Substitutions in a minibinder against the UPF0102 protein DBX62_10245

The starting design was a 65-residue minibinder modelled against the bacterial UPF0102 protein DBX62_10245. Every structure and binding effect described here was predicted by computer, and none was measured.

Target sequence: MNNIERGKRGEYAALEYLLKQGYVYRDRNFRAAKCEIDLIVMDGDTLVFVEVKARHGSEYGTGREAVTAAKQRNIIKAAQIYAVNTGLIDNFIRFDVIEVDLDTLQVEHIIDAFRLN

Starting binder sequence: DDSVIVPIEIDGKEYAVLLINPEEAAATKSDKELEEIFEEQLREQMKNEEKIRSGAKQAVAILRQ

Predicted structure:
Amino acid sequence: MNNIERGKRGEYAALEYLLKQGYVYRDRNFRAAKCEIDLIVMDGDTLVFVEVKARHGSEYGTGREAVTAAKQRNIIKAAQIYAVNTGLIDNFIRFDVIEVDLDTLQVEHIIDAFRLN
Amino acid sequence: DDSVIVPIEIDGKEYAVLLINPEEAAATKSDKELEEIFEEQLREQMKNEEKIRSGAKQAVAILRQ
């Protein structure tokens, strides 16, 4: 049982963190517009699209590499497609980054890491 | 508090539910009580009541393994 959970430890650590904070799970690994959104959750009425960055050995450097402008544009396009597909077009949206240290499973949650317009 | 993600699959789509203090919950709660906890979370993820009930039962089965 735990082998599948271990194989996806970074995403599961991020999701566990979000659910404990009171976010509601919507989807994961959503593909649209040649882009994949790692996690999609609700923070109240706000639809939150989450990029998960999982790294071993955080002591060797930060996992704070910025999401490139090109990737941001693709994520925004995929998020808009998701909102249309699910009927959540009137919700506020937010784009977060979660960094996971795979050795400690500690999580850094960067709220509102980039913005639409 | 300790917690666990219980991944489930319904009709080829993955869902996830959370259980806080899973060792204590497993020791003190009936299957029905656990199903209700998971059903509440699944209702925020989907509308189909049959899928909600079966997903919750799946989650309990995974937890009890």

The binder lay across a site that was part helix and part strand. On the helical side, binder Ile5 rested against target Leu15, Glu16 and Leu19, with binder Asp1, Ser3 and Leu18 making contacts nearby. On the strand side, binder Glu14, Tyr15, Ala16 and Gln45 gathered around target Tyr25, and binder Glu44 met target Val24. Salt bridges joined binder Lys13 to target Asp27 and binder Glu14 to target Arg28. Each mutant was built on, and compared with, the best design so far, called the incumbent.

The first mutant carried Ile5Arg, in the binder's first strand, where isoleucine had touched target Leu15, Glu16 and Leu19. The substitution was expected to hurt badly. No reliable binding arrangement emerged. Although arginine could in principle pair with Glu16, placing its charge against two leucines probably cost more than such a pair could return.

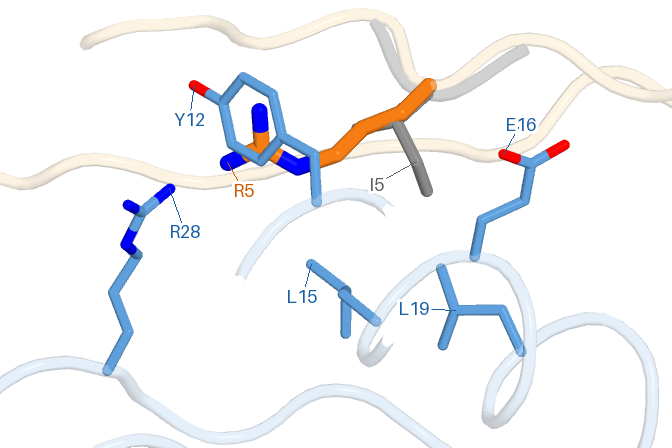
Ile5Arg is overlaid on the incumbent's pose, with the old side chain gray, the new one orange, and target Tyr12, Leu15, Glu16, Leu19 and Arg28 blue. Dashes in these pictures mark polar contacts in a single prediction; the text follows the consensus of the predictions, so the two can differ.

Ser3Arg, on the same strand, replaced a serine that hydrogen-bonded to target Glu16 and leaned on target Lys20. It was expected to hurt greatly, and the mutant could not be placed with confidence. A long cationic side chain may have been crowded here, or repelled by Lys20.

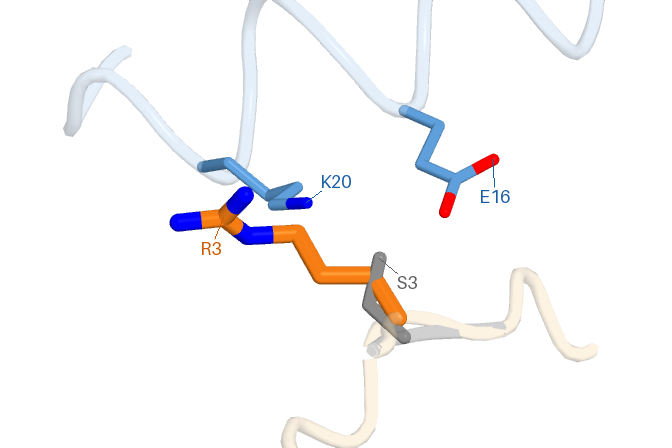
Ser3Arg is laid onto the incumbent's pose beside target Glu16 and Lys20.

In the binder's second helix, Glu44Val changed a residue that lay against target Val24. This was expected to hurt, and it left the binding mode uncertain. Valine might seem a natural partner for another valine, but it is shorter than glutamate and less suited to a helix, and either difference could have mattered.

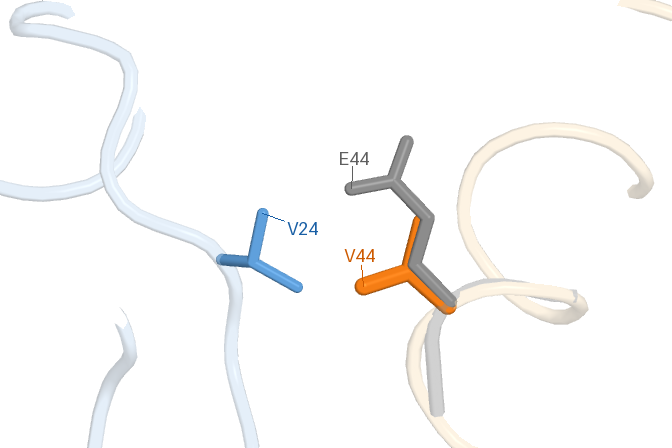
Glu44Val is superimposed on the incumbent's pose next to target Val24.

Leu18Ile moved the branch point of a second-strand side chain that contacted target Leu19 and Lys20. The change was expected to hurt severely. With no dependable model of the complex, there were no contacts to explain so large a response to an isomer.

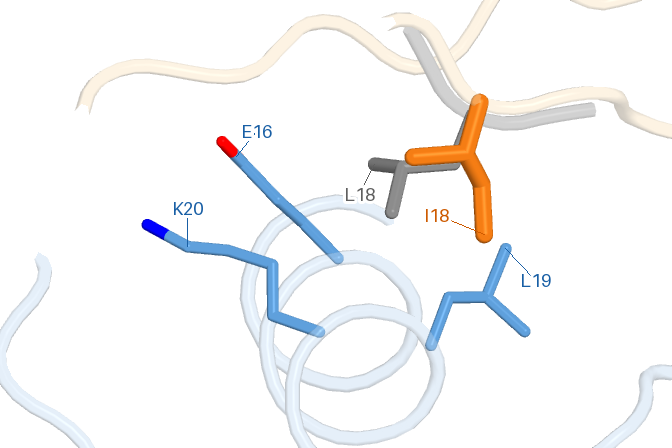
Leu18Ile is overlaid on the incumbent's pose with target Glu16, Leu19 and Lys20.

Ala16Ser added a hydroxyl to the second-strand methyl group that sat against target Tyr25. Serine was expected to hurt, so the starting design remained the incumbent. The mutant's position on the target was unresolved. Possibly the hydroxyl had to shed water beside the ring without finding a hydrogen-bond partner in return.

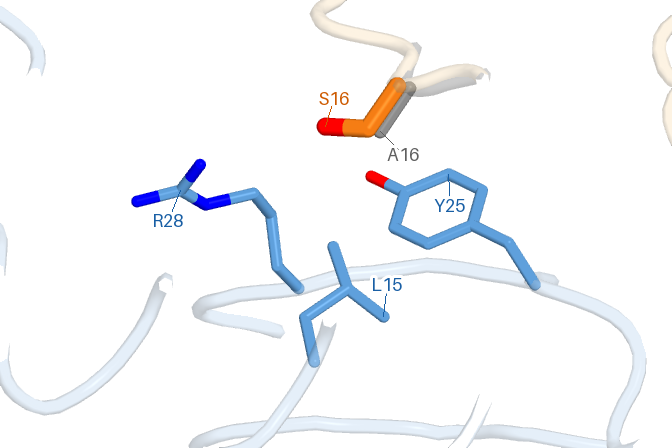
Ala16Ser is set on the incumbent's pose among target Leu15, Tyr25 and Arg28.

Val17Ala trimmed a second-strand residue that had no consistent contact with the target. It was expected to help greatly, and this mutant became the incumbent. Ala17 made no lasting contact either, but binder Ile20 now reached target Lys20, while binder Glu14 lost a backbone hydrogen bond to target Tyr25. Those changes hardly explained the size of the gain. The effect was presumably indirect, perhaps through how the strand settled against the rest of the binder.

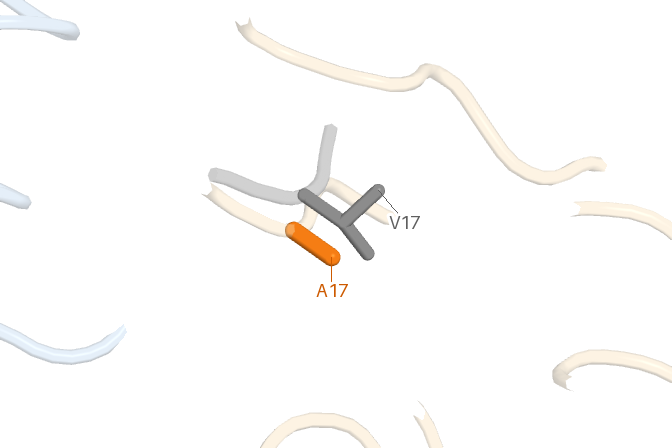
Val17Ala is shown with no target residue near enough to draw.

Glu14Trp, also in the second strand, replaced a glutamate that still had a hydrogen bond to target Tyr25 and its salt bridge to target Arg28. Tryptophan was expected to hurt a great deal, and no trustworthy pose was found. The bulky, neutral ring could not replace the charge pairing, which was a likely cause.

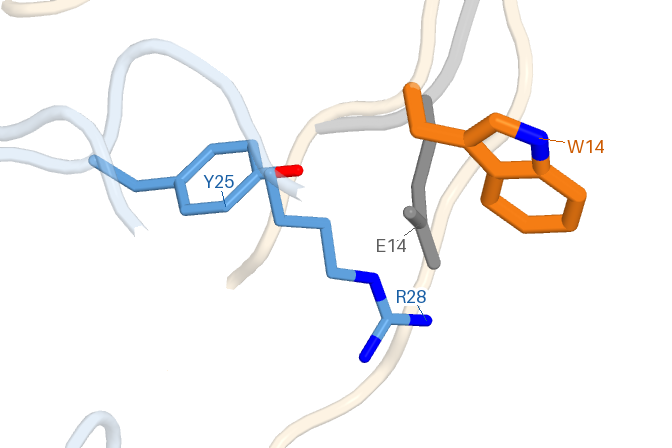
Glu14Trp is laid onto the incumbent's pose near target Tyr25 and Arg28.

Pro7Phe exchanged a first-strand proline, which had no regular partner on the target, for an aromatic residue. This substitution was expected to help and was carried forward with Ala17. Phe7 contacted target Asn3, Glu5, Tyr12, Leu15, Tyr25 and Arg28. The strand also paired with the target's N-terminal segment, through main-chain hydrogen bonds from binder Ser3, Ile5 and Phe7 to target Gly7, Glu5 and Asn3, respectively, and binder Val4 met target Arg6. In exchange, binder Asp1 and Ile20 let go of target Lys20, and binder Ile5 lost a backbone hydrogen bond to target Tyr12. The ring probably covered surface that proline had left unused.

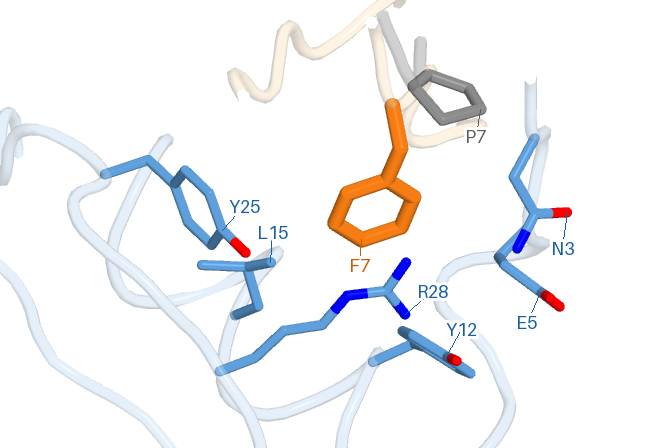
Pro7Phe appears with target Asn3, Glu5, Tyr12, Leu15, Tyr25 and Arg28.

Val4Thr put a hydroxyl in place of a methyl on a first-strand residue that then lay against target Ile4, Glu5 and Arg6. Threonine was expected to help, and the mutant took over as incumbent. The pose shifted. Thr4 hydrogen-bonded to target Tyr12, and binder Ile5 regained its backbone bond to Tyr12 and its contact with target Leu19. The main-chain bonds to target Glu5 and Gly7 disappeared, as did a salt bridge from binder Asp2 to target Arg6. The benefit may have come from reseating the strand on the helical patch.

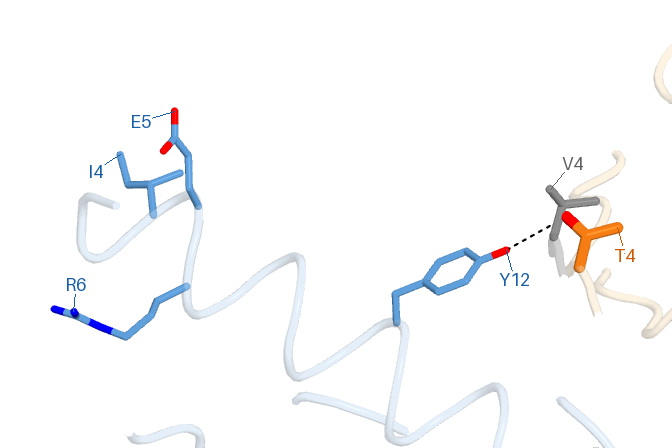
Val4Thr is shown with target Ile4, Glu5, Arg6 and Tyr12.

Thr4Leu then removed the hydroxyl from the residue that bonded to target Tyr12. It was expected to make little difference, and Thr4 stayed. Leucine only grazed target Tyr12 and Glu16. Since it did about as well without the hydrogen bond, that bond alone was unlikely to explain threonine's advantage over valine.

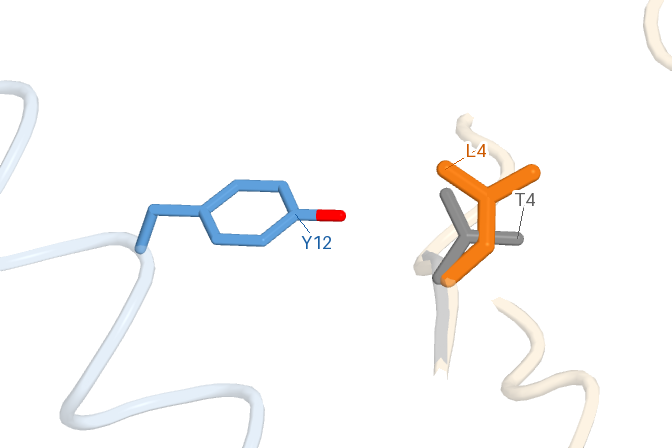
Thr4Leu is drawn beside target Tyr12.

Tyr15Phe took the hydroxyl off a second-strand tyrosine that by now only brushed target Tyr25. The expected effect was neutral, leaving the incumbent in place. Phenylalanine kept the same faint contact, suggesting that the hydroxyl contributed little.

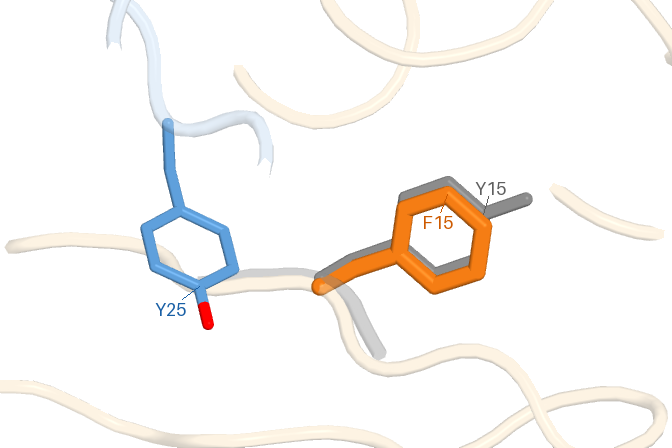
Tyr15Phe appears next to target Tyr25.

Leu18Val shortened the side chain resting on target Leu19 and Lys20. It was expected neither to help nor to hurt, and was not kept. Val18 held on to Leu19 alone, while binder Ser3 gained packing against target Glu16. Valine and isoleucine both branch at the beta carbon, so branching alone could not account for the earlier Leu18Ile result. The binder had acquired three substitutions in between, which may have made this position more tolerant.

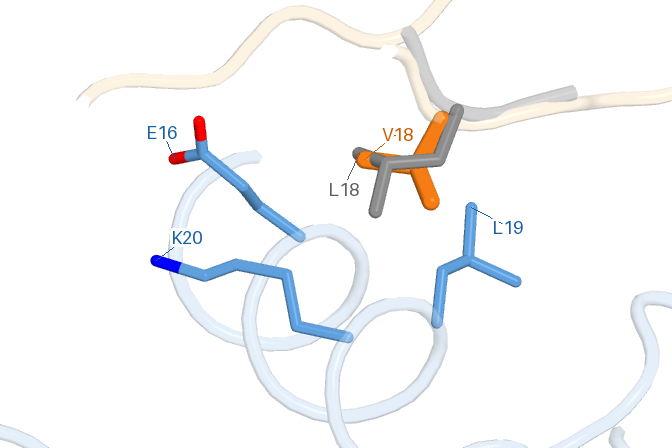
Leu18Val is shown with target Glu16, Leu19 and Lys20.

Glu14Lys reversed the charge of the residue that bonded to target Tyr25 and Arg28. The reversal was expected to hurt badly. Lys14 gave up both partners and formed a salt bridge with target Asp27. Binder Phe7 picked up target Tyr25, and binder Gln45 replaced Glu44 against target Val24. The new ion pair evidently did not make up for the old interactions. Together with Glu14Trp, this pointed to a preference for an acidic side chain facing Arg28.

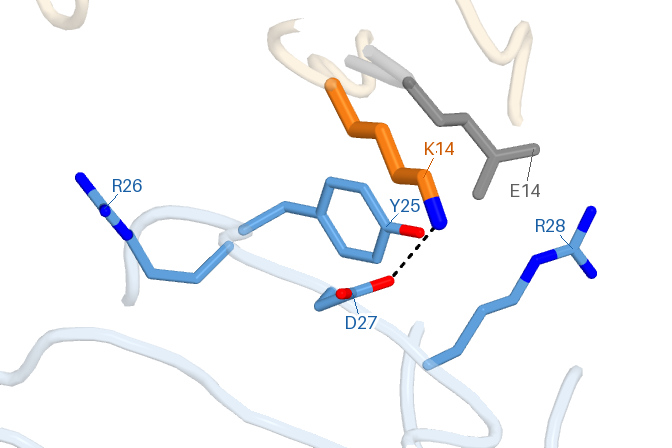
Glu14Lys is drawn among target Tyr25, Arg26, Asp27 and Arg28.

Asp1Lys reversed the charge in the binder's N-terminal loop, where aspartate had a backbone hydrogen bond to target Lys20. Binding was expected to stay much the same, and Asp1 was retained. Lys1 found no stable partner, but binder Asp2 formed a salt bridge with Lys20 while coming close to the like charge of target Glu16. These gains and losses may have roughly cancelled.

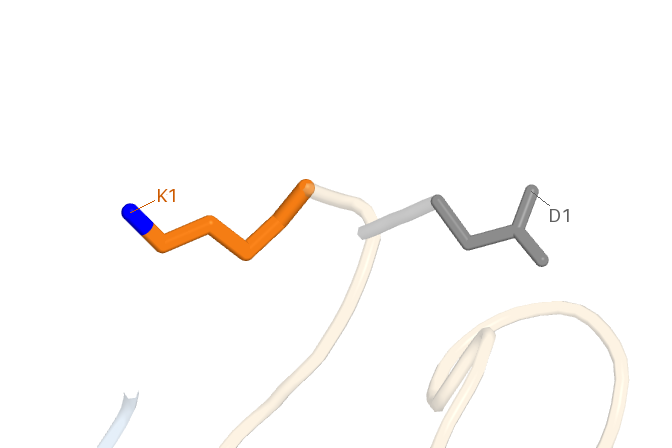
Asp1Lys is shown with the old binder laid onto the new pose and no target residue within drawing range.

Phe7Arg replaced the ring that lay on target Leu15 and Arg28. This was expected to hurt severely. Arg7 still touched Arg28, bringing two positive charges together, and the Leu15 contact was gone. Repulsion and lost nonpolar packing were the likely causes, so simply being large and not proline did not appear sufficient here.

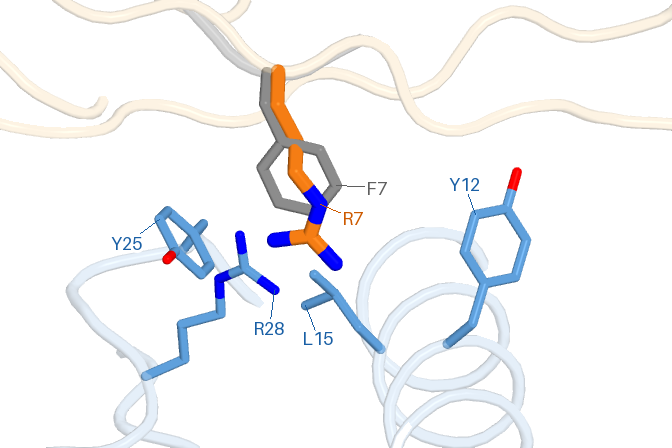
Phe7Arg appears with target Tyr12, Leu15, Tyr25 and Arg28.

Ile5Arg was tried again in the current incumbent, where isoleucine contacted target Tyr12, Leu15, Glu16 and Leu19 and had a backbone hydrogen bond to Tyr12. As before, arginine was expected to hurt greatly, and no credible pose resulted. The improvements elsewhere apparently could not offset a charge in this largely nonpolar patch.

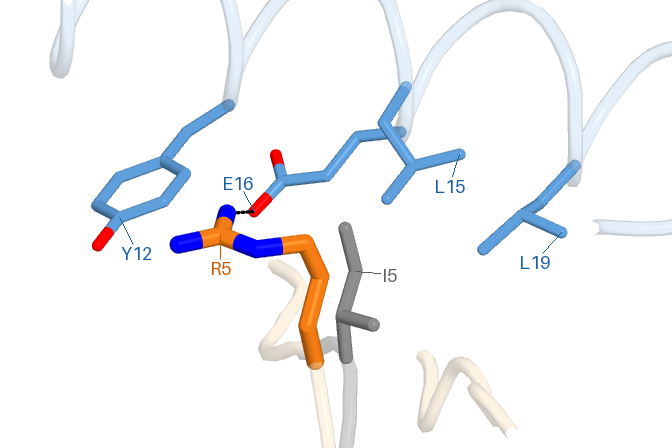
Ile5Arg is shown with target Tyr12, Leu15, Glu16 and Leu19.

The best design combined Val17Ala, Pro7Phe and Val4Thr. It was predicted to be a far better binder than the starting design, and its interface was modelled with confidence.

Final binder sequence: DDSTIVFIEIDGKEYAALLINPEEAAATKSDKELEEIFEEQLREQMKNEEKIRSGAKQAVAILRQ

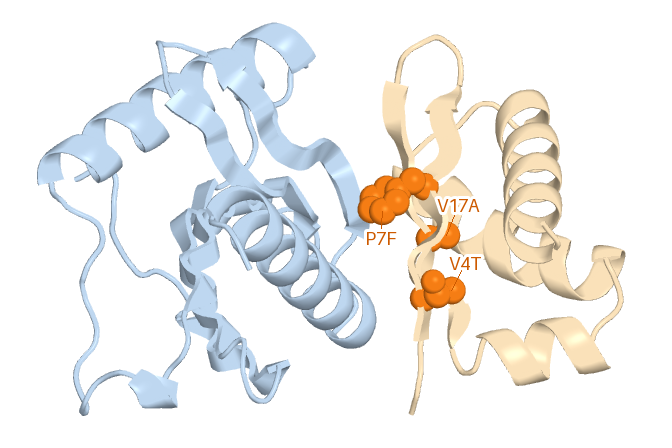
The whole final complex has the target in pale blue and the binder in pale orange, with the Val4Thr, Pro7Phe and Val17Ala side chains as orange spheres.

Against this target, the predictions favored nonpolar side chains on the helical patch and an acid facing the strand residues. Binder Ile5 covered target Tyr12, Leu15, Glu16 and Leu19, the aromatic Phe7 spanned target Leu15 and Arg28, and Leu18 lay on target Leu19 and Lys20. Binder Glu14 engaged target Tyr25 and Arg28, with the small, nonpolar Ala16 beside that tyrosine. Alanine was strongly preferred to valine at binder position 17 despite lacking a steady contact, and glutamate was preferred to valine at 44. Position 4 accepted threonine or leucine, while positions 1 and 15 tolerated the one alternative tried at each.

The predictions most strongly disfavored arginine at binder positions 3, 5 and 7, near the target's leucines and its own basic residues, and the replacement of Glu14 by tryptophan or lysine. They also argued against a hydroxyl at position 16. At position 18, valine was tolerated in the improved binder but isoleucine fared very poorly in the original, leaving leucine the best-supported choice.